Design review of a minibinder against a bacterial DUF3846 domain-containing protein

The target is a bacterial DUF3846 domain-containing protein, with the sequence: MATLIKPDGEQLSVTPKNEIFTLEEMYDLLECSCVQIIQLHDGRIMWIDENGKLKRHFINPIATVLLEMAGGGPGDYIAGSALITDSNEID

The starting binder is: SFTAEERAKILRGALRTVFPDELSEEEIEEKVAYEMEELDKKETEEERDALFFEILKEILMQQ

Every structure and every shift in binding described here is a computed prediction, and none has been measured.

The first round puts tyrosine in place of the binder's Lys57, and the variant ranks level with the starting design, which remains the incumbent. The lysine, on helix 3, lies against target Val65 and Met69 and forms a salt bridge with Glu68. Tyrosine gives up the charge pairing but touches all three, and new contacts appear elsewhere, which may offset the loss.

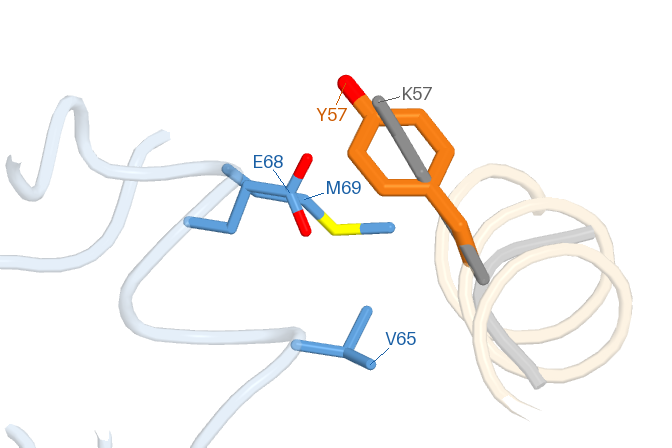
Tyrosine (orange) in place of Lys57 (gray), with target Val65, Glu68 and Met69 in blue. The close-ups each come from a single predicted structure, whose polar contacts are dashed; a bond that most other predictions lack is treated as absent in the text.

Leucine in place of Phe53, also on binder helix 3, ranks far worse. The phenylalanine ring spans target Pro61, Thr64 and Val65, whereas the leucine variant cannot be placed reliably on the target. Leucine is still hydrophobic, so the patch probably needs the breadth of a ring.

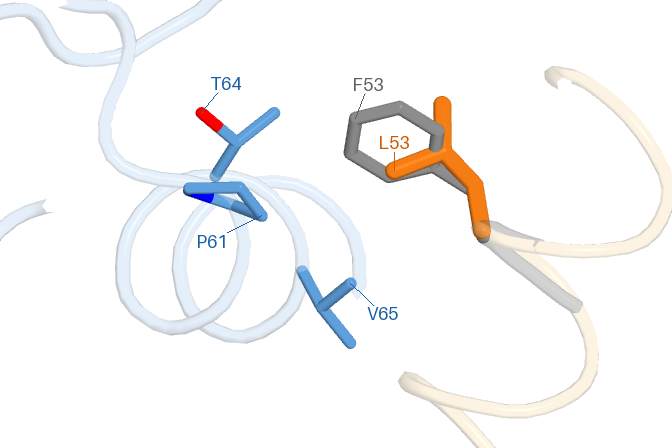
Leucine in place of Phe53, laid onto the earlier pose beside target Pro61, Thr64 and Val65.

With isoleucine in place of Ala14 on helix 1, the binder scores far below the incumbent. Alanine only grazes target Gln11 and Ile62, and isoleucine leaves no dependable model of the complex. There may be too little room here for a branched side chain.

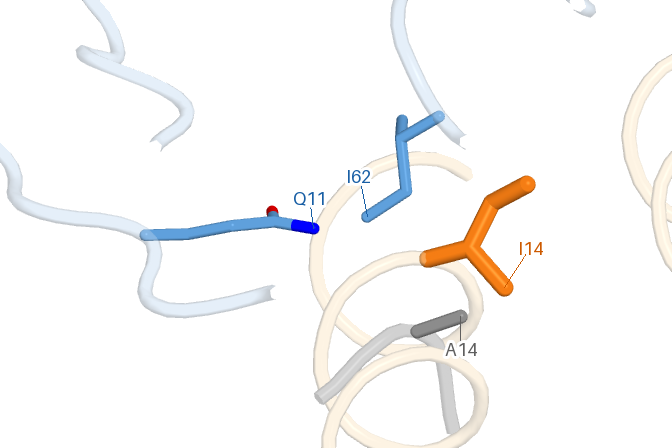
Isoleucine in place of Ala14, near target Gln11 and Ile62.

Isoleucine in place of Phe2, in the binder's N-terminal loop, is predicted to be harmless, though no improvement. Phenylalanine rests on target Ile59 and Pro61, while isoleucine just brushes Pro61, so this contact seems to contribute little. Phe2 stays.

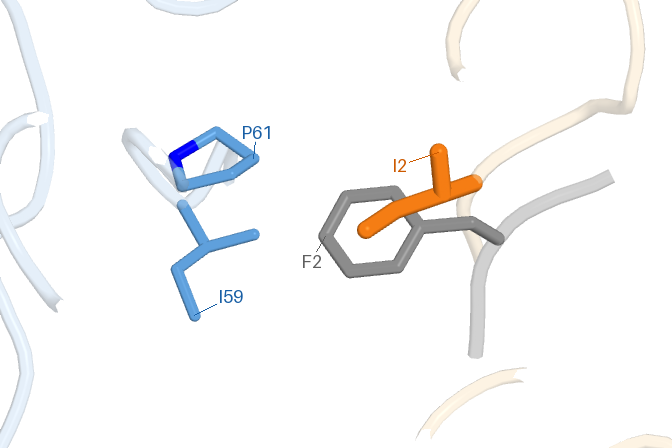
Isoleucine in place of Phe2, with target Ile59 and Pro61.

The next round combines histidine in place of Lys9, arginine in place of Thr17 and leucine in place of Phe53, and the binder ranks far worse. In the incumbent, Lys9 forms a salt bridge with target Asp8 and Thr17 hydrogen-bonds to target Gln11. The variant's placement is uncertain. Leucine at 53 could account for that alone, so the other changes cannot be judged.

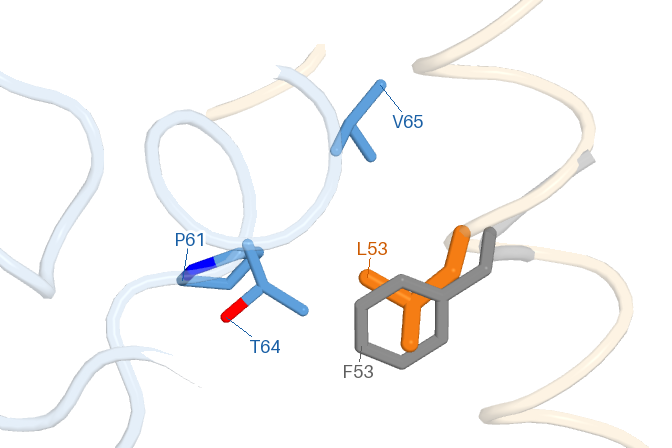
Leucine in place of Phe53, with target Pro61, Thr64 and Val65.

Valine in place of Ile10, on binder helix 1, ranks better and is carried forward. Both side chains sit against target Asp8, Pro61 and Ile62, so the contacts do not explain the gain. Valine keeps the branched shape with one carbon fewer and may simply fit more comfortably.

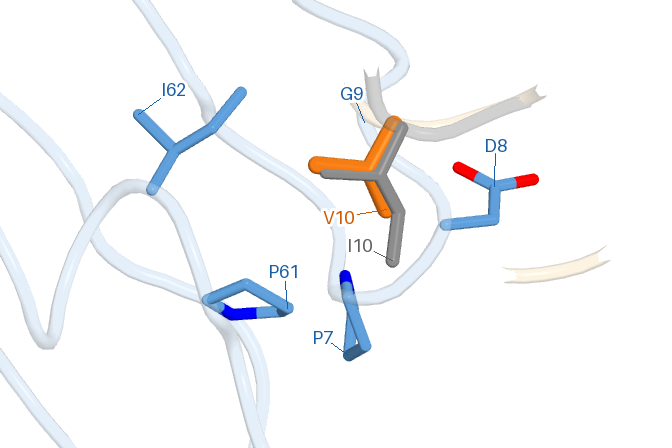
Valine in place of Ile10, among target Pro7, Asp8, Gly9, Pro61 and Ile62.

On this new incumbent, serine in place of Ala14 is predicted to be very harmful. Alanine lightly touches target Ile62; serine skims both Ile62 and Gln11, and the binder's Val10 loses its contact with target Asp8. Serine adds little bulk, so the cost may come from putting a hydroxyl in a tight, nonpolar spot.

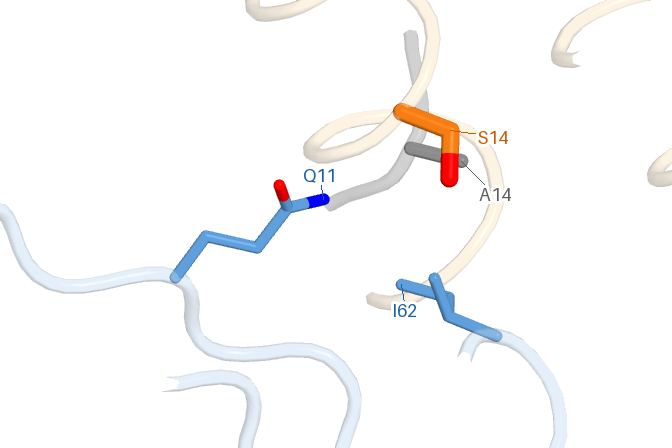
Serine in place of Ala14, beside target Gln11 and Ile62.

Phenylalanine in place of Ala14, aspartate in place of Phe53 and tyrosine in place of Leu60 together score far below the incumbent. The binder's Leu60 normally meets target Ile62 and Val65, but this variant has no trustworthy bound arrangement. Crowding at 14 or 60 and a charge on the patch that Phe53 covered are all plausible causes, and the round cannot separate them.

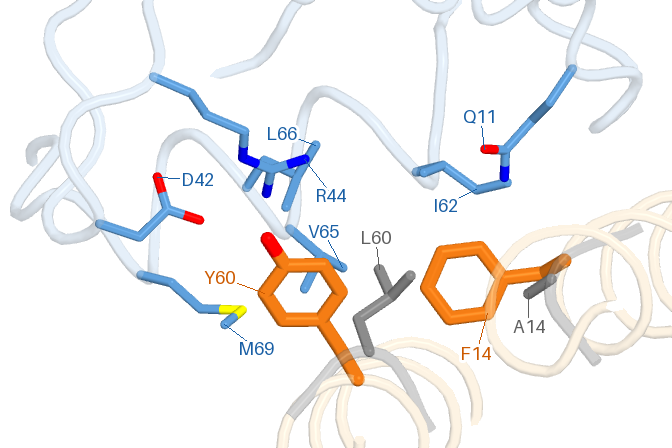
Tyrosine in place of Leu60 and phenylalanine in place of Ala14, laid onto the earlier pose with target residues including Gln11, Ile62, Val65 and Met69.

Lysine in place of the binder's Leu60, on helix 3, ranks far worse. Leucine gives target Ile62 and Val65 a hydrophobic partner, and with lysine the modelled complex becomes unreliable. Burying a charge against those side chains is the likely penalty.

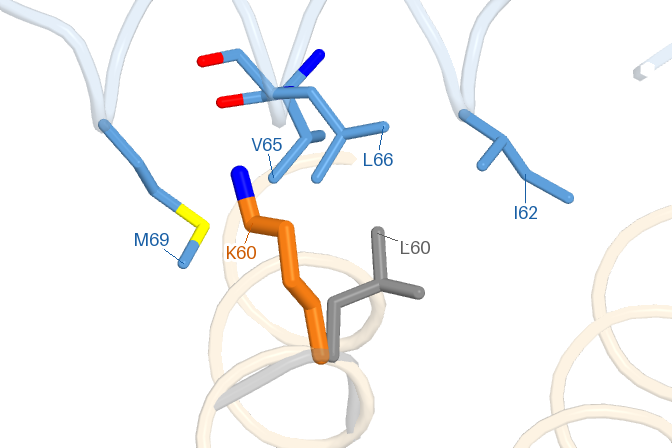
Lysine in place of Leu60, laid onto the earlier pose near target Ile62, Val65, Leu66 and Met69.

A binder with valine in place of Ala14, lysine in place of Leu56 and methionine in place of Gln63 scores far below the incumbent. In the incumbent, Leu56 nestles among target Pro61, Ile62 and Val65, while Ala14 and Gln63 make only glancing contact. The new contacts are too uncertain to read. A buried charge at 56 and extra bulk at 14 are both suspects, though neither is isolated.

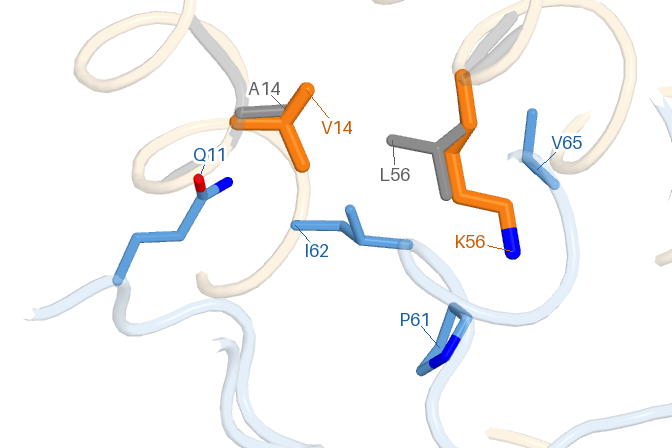
Lysine in place of Leu56 and valine in place of Ala14, laid onto the earlier pose with target Gln11, Pro61, Ile62 and Val65.

Glutamate in place of Lys9, on binder helix 1, is predicted to be harmful. The salt bridge with target Asp8 disappears, and glutamate hardly reaches target Asp8 or Gly9. Exchanging an attractive pair for two negative charges probably explains the decline, which is milder than that of lysine at 60.

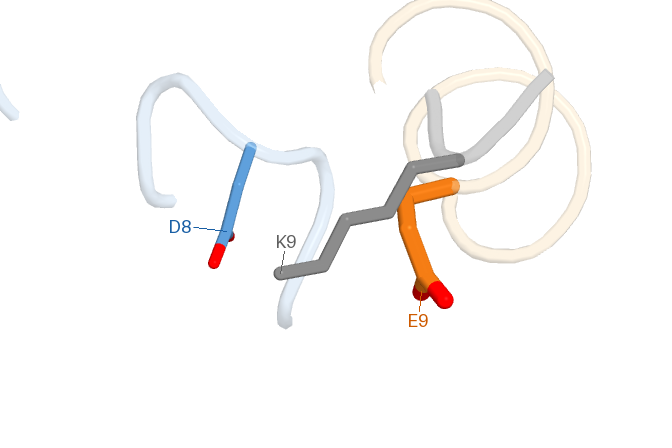
Glutamate in place of Lys9, with target Asp8.

Glycine in place of Thr17, tyrosine in place of Phe52 and tyrosine in place of Gln63 together rank better, and all three enter the incumbent. Glycine loses threonine's hydrogen bond to target Gln11, but the backbone of binder Gly13 now makes one. The binder's Ala14 settles against target Ile62 as its Leu56 loses that contact. Tyr52 keeps the old ring's contact with target Pro61, and Tyr63 leans on target Arg44. Helix 1 may be sitting closer, but this round alone credits no single change.

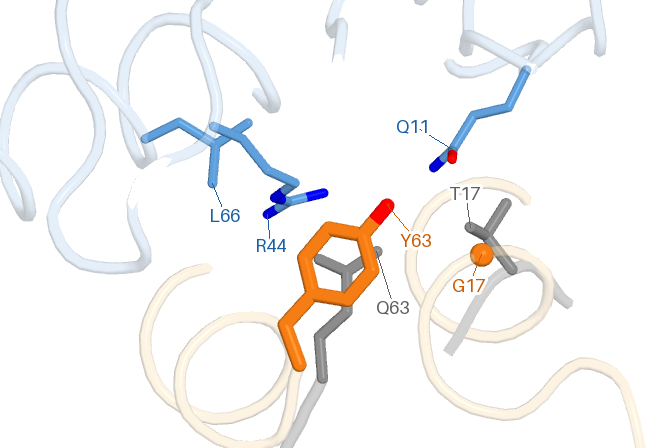
Tyrosine in place of Gln63 and glycine in place of Thr17, with target Gln11, Arg44 and Leu66.

With glutamine in place of Lys57, the binder ranks far worse. Lysine touches target Val65 and pairs with Glu68, whereas the variant finds no convincing position on the target. Since the earlier design tolerates tyrosine here, lost charge is unlikely to be the whole reason. Glutamine may offer neither the salt bridge nor enough nonpolar surface to replace it.

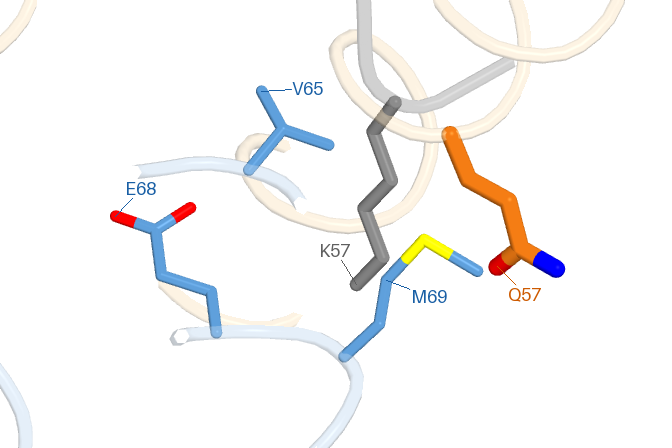
Glutamine in place of Lys57, near target Val65, Glu68 and Met69.

Glutamine in place of Tyr63, restoring the binder's original C-terminal residue, scores above the incumbent and is kept. Tyrosine lies against target Arg44 and glutamine scarcely meets it, so the contacts do not account for the result. The earlier three-change gain therefore appears to come from Gly17, Tyr52 or both.

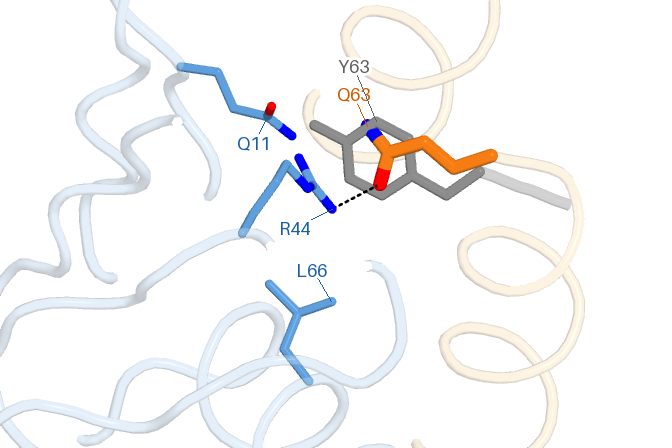
Glutamine in place of Tyr63, with target Gln11, Arg44 and Leu66.

Proline in place of Gly13, valine in place of Phe53 and tyrosine in place of Leu60 are together predicted to be very harmful. In the incumbent, the Gly13 backbone hydrogen-bonds to target Gln11, Phe53 covers target Pro61, Thr64 and Val65, and Leu60 meets target Ile62 and Val65. How the variant sits on the target is unclear. Proline could distort helix 1, valine is smaller still than the leucine tried at 53, and tyrosine may crowd position 60, but their effects cannot be told apart.

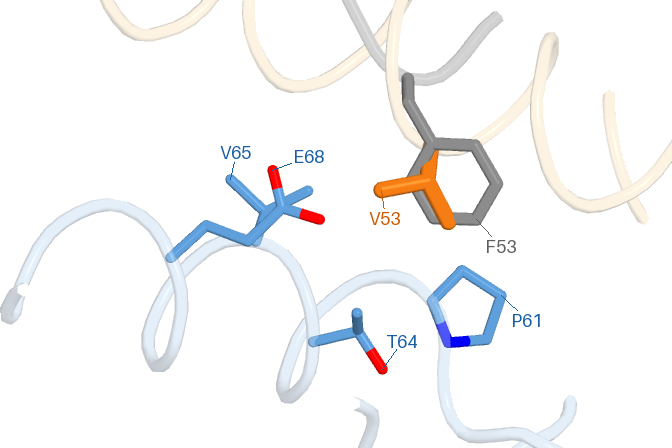
Valine in place of Phe53, with target Pro61, Thr64, Val65 and Glu68.

Tyrosine in place of Lys57, now tried on the updated binder, ranks about the same and is not adopted. The ring again trades the salt bridge for contact across target Val65, Glu68 and Met69, and binder Leu60 also reaches Met69. This supports the idea that added packing can stand in for the charge pair.

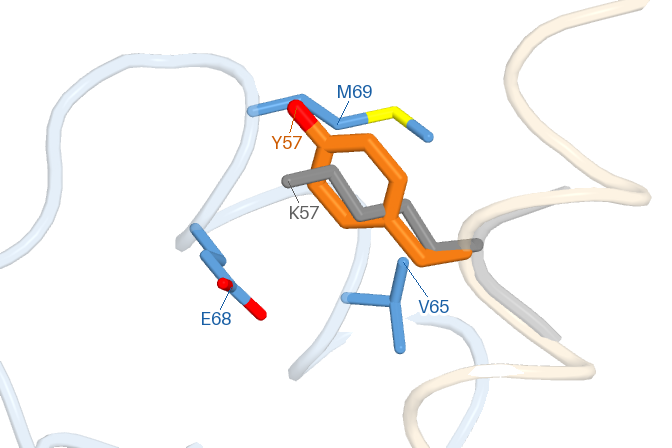
Tyrosine in place of Lys57, beside target Val65, Glu68 and Met69.

Proline in place of the binder's Phe2 scores roughly level with the incumbent, which stays unchanged. The ring's contacts with target Ile59 and Pro61 are lost, and proline makes no lasting contact of its own. As with isoleucine, the result suggests that this loop position adds little to predicted binding.

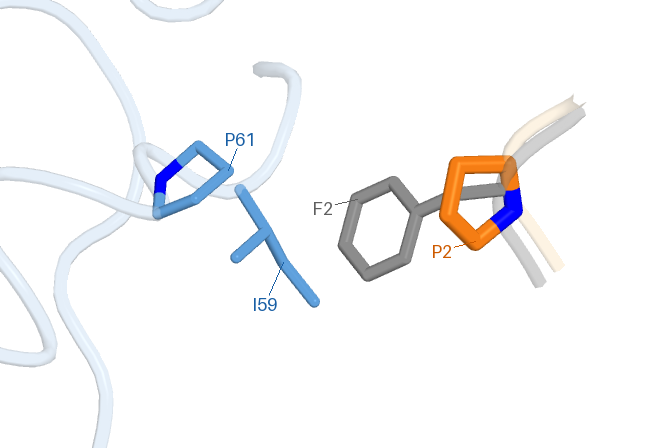
Proline in place of Phe2, with target Ile59 and Pro61.

The best design overall carries valine in place of Ile10, glycine in place of Thr17 and tyrosine in place of Phe52. It ranks far better than the starting binder, and its interface is predicted with confidence. Its sequence is: SFTAEERAKVLRGALRGVFPDELSEEEIEEKVAYEMEELDKKETEEERDALYFEILKEILMQQ

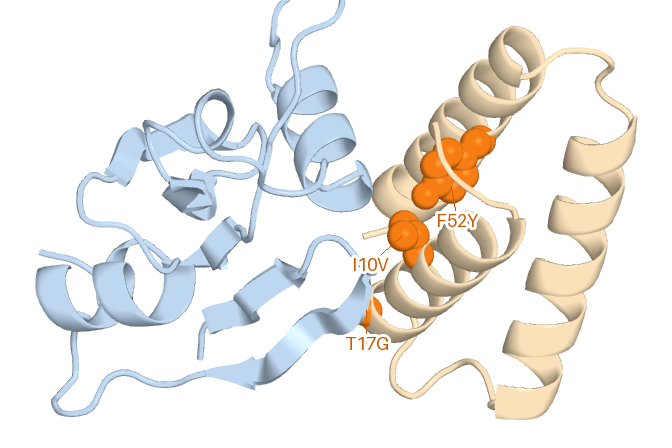
The whole final complex, with the target in pale blue, the binder in pale orange and the side chains that differ from the start as orange spheres.

The predictions favor a binder that covers the target's helical patch of Pro61, Ile62, Thr64, Val65 and Met69 with a largely hydrophobic face. On binder helix 3, that means an aromatic ring at 53 and leucines at 56 and 60, flanked by Tyr52 and Met61. Position 57 does about equally well with lysine, which pairs with target Glu68, or tyrosine, which lies across the same region. On binder helix 1, the preference is for small residues: valine at 10, alanine at 14, and glycines at 13 and 17, although neither glycine is tested alone. Binder Lys9 supplies a positive partner for target Asp8.

The changes to avoid, as predicted from single substitutions in the binder, are leucine at 53, lysine at 60, glutamine at 57, a negative charge at 9, and a bulkier or polar side chain at 14. Lysine at 56, tyrosine at 60 and proline at 13 are suspect, but appear only alongside other changes. Extra contact at the binder's ends brings no predicted reward: position 2 tolerates the loss of its ring, and position 63 ranks better with glutamine than with tyrosine.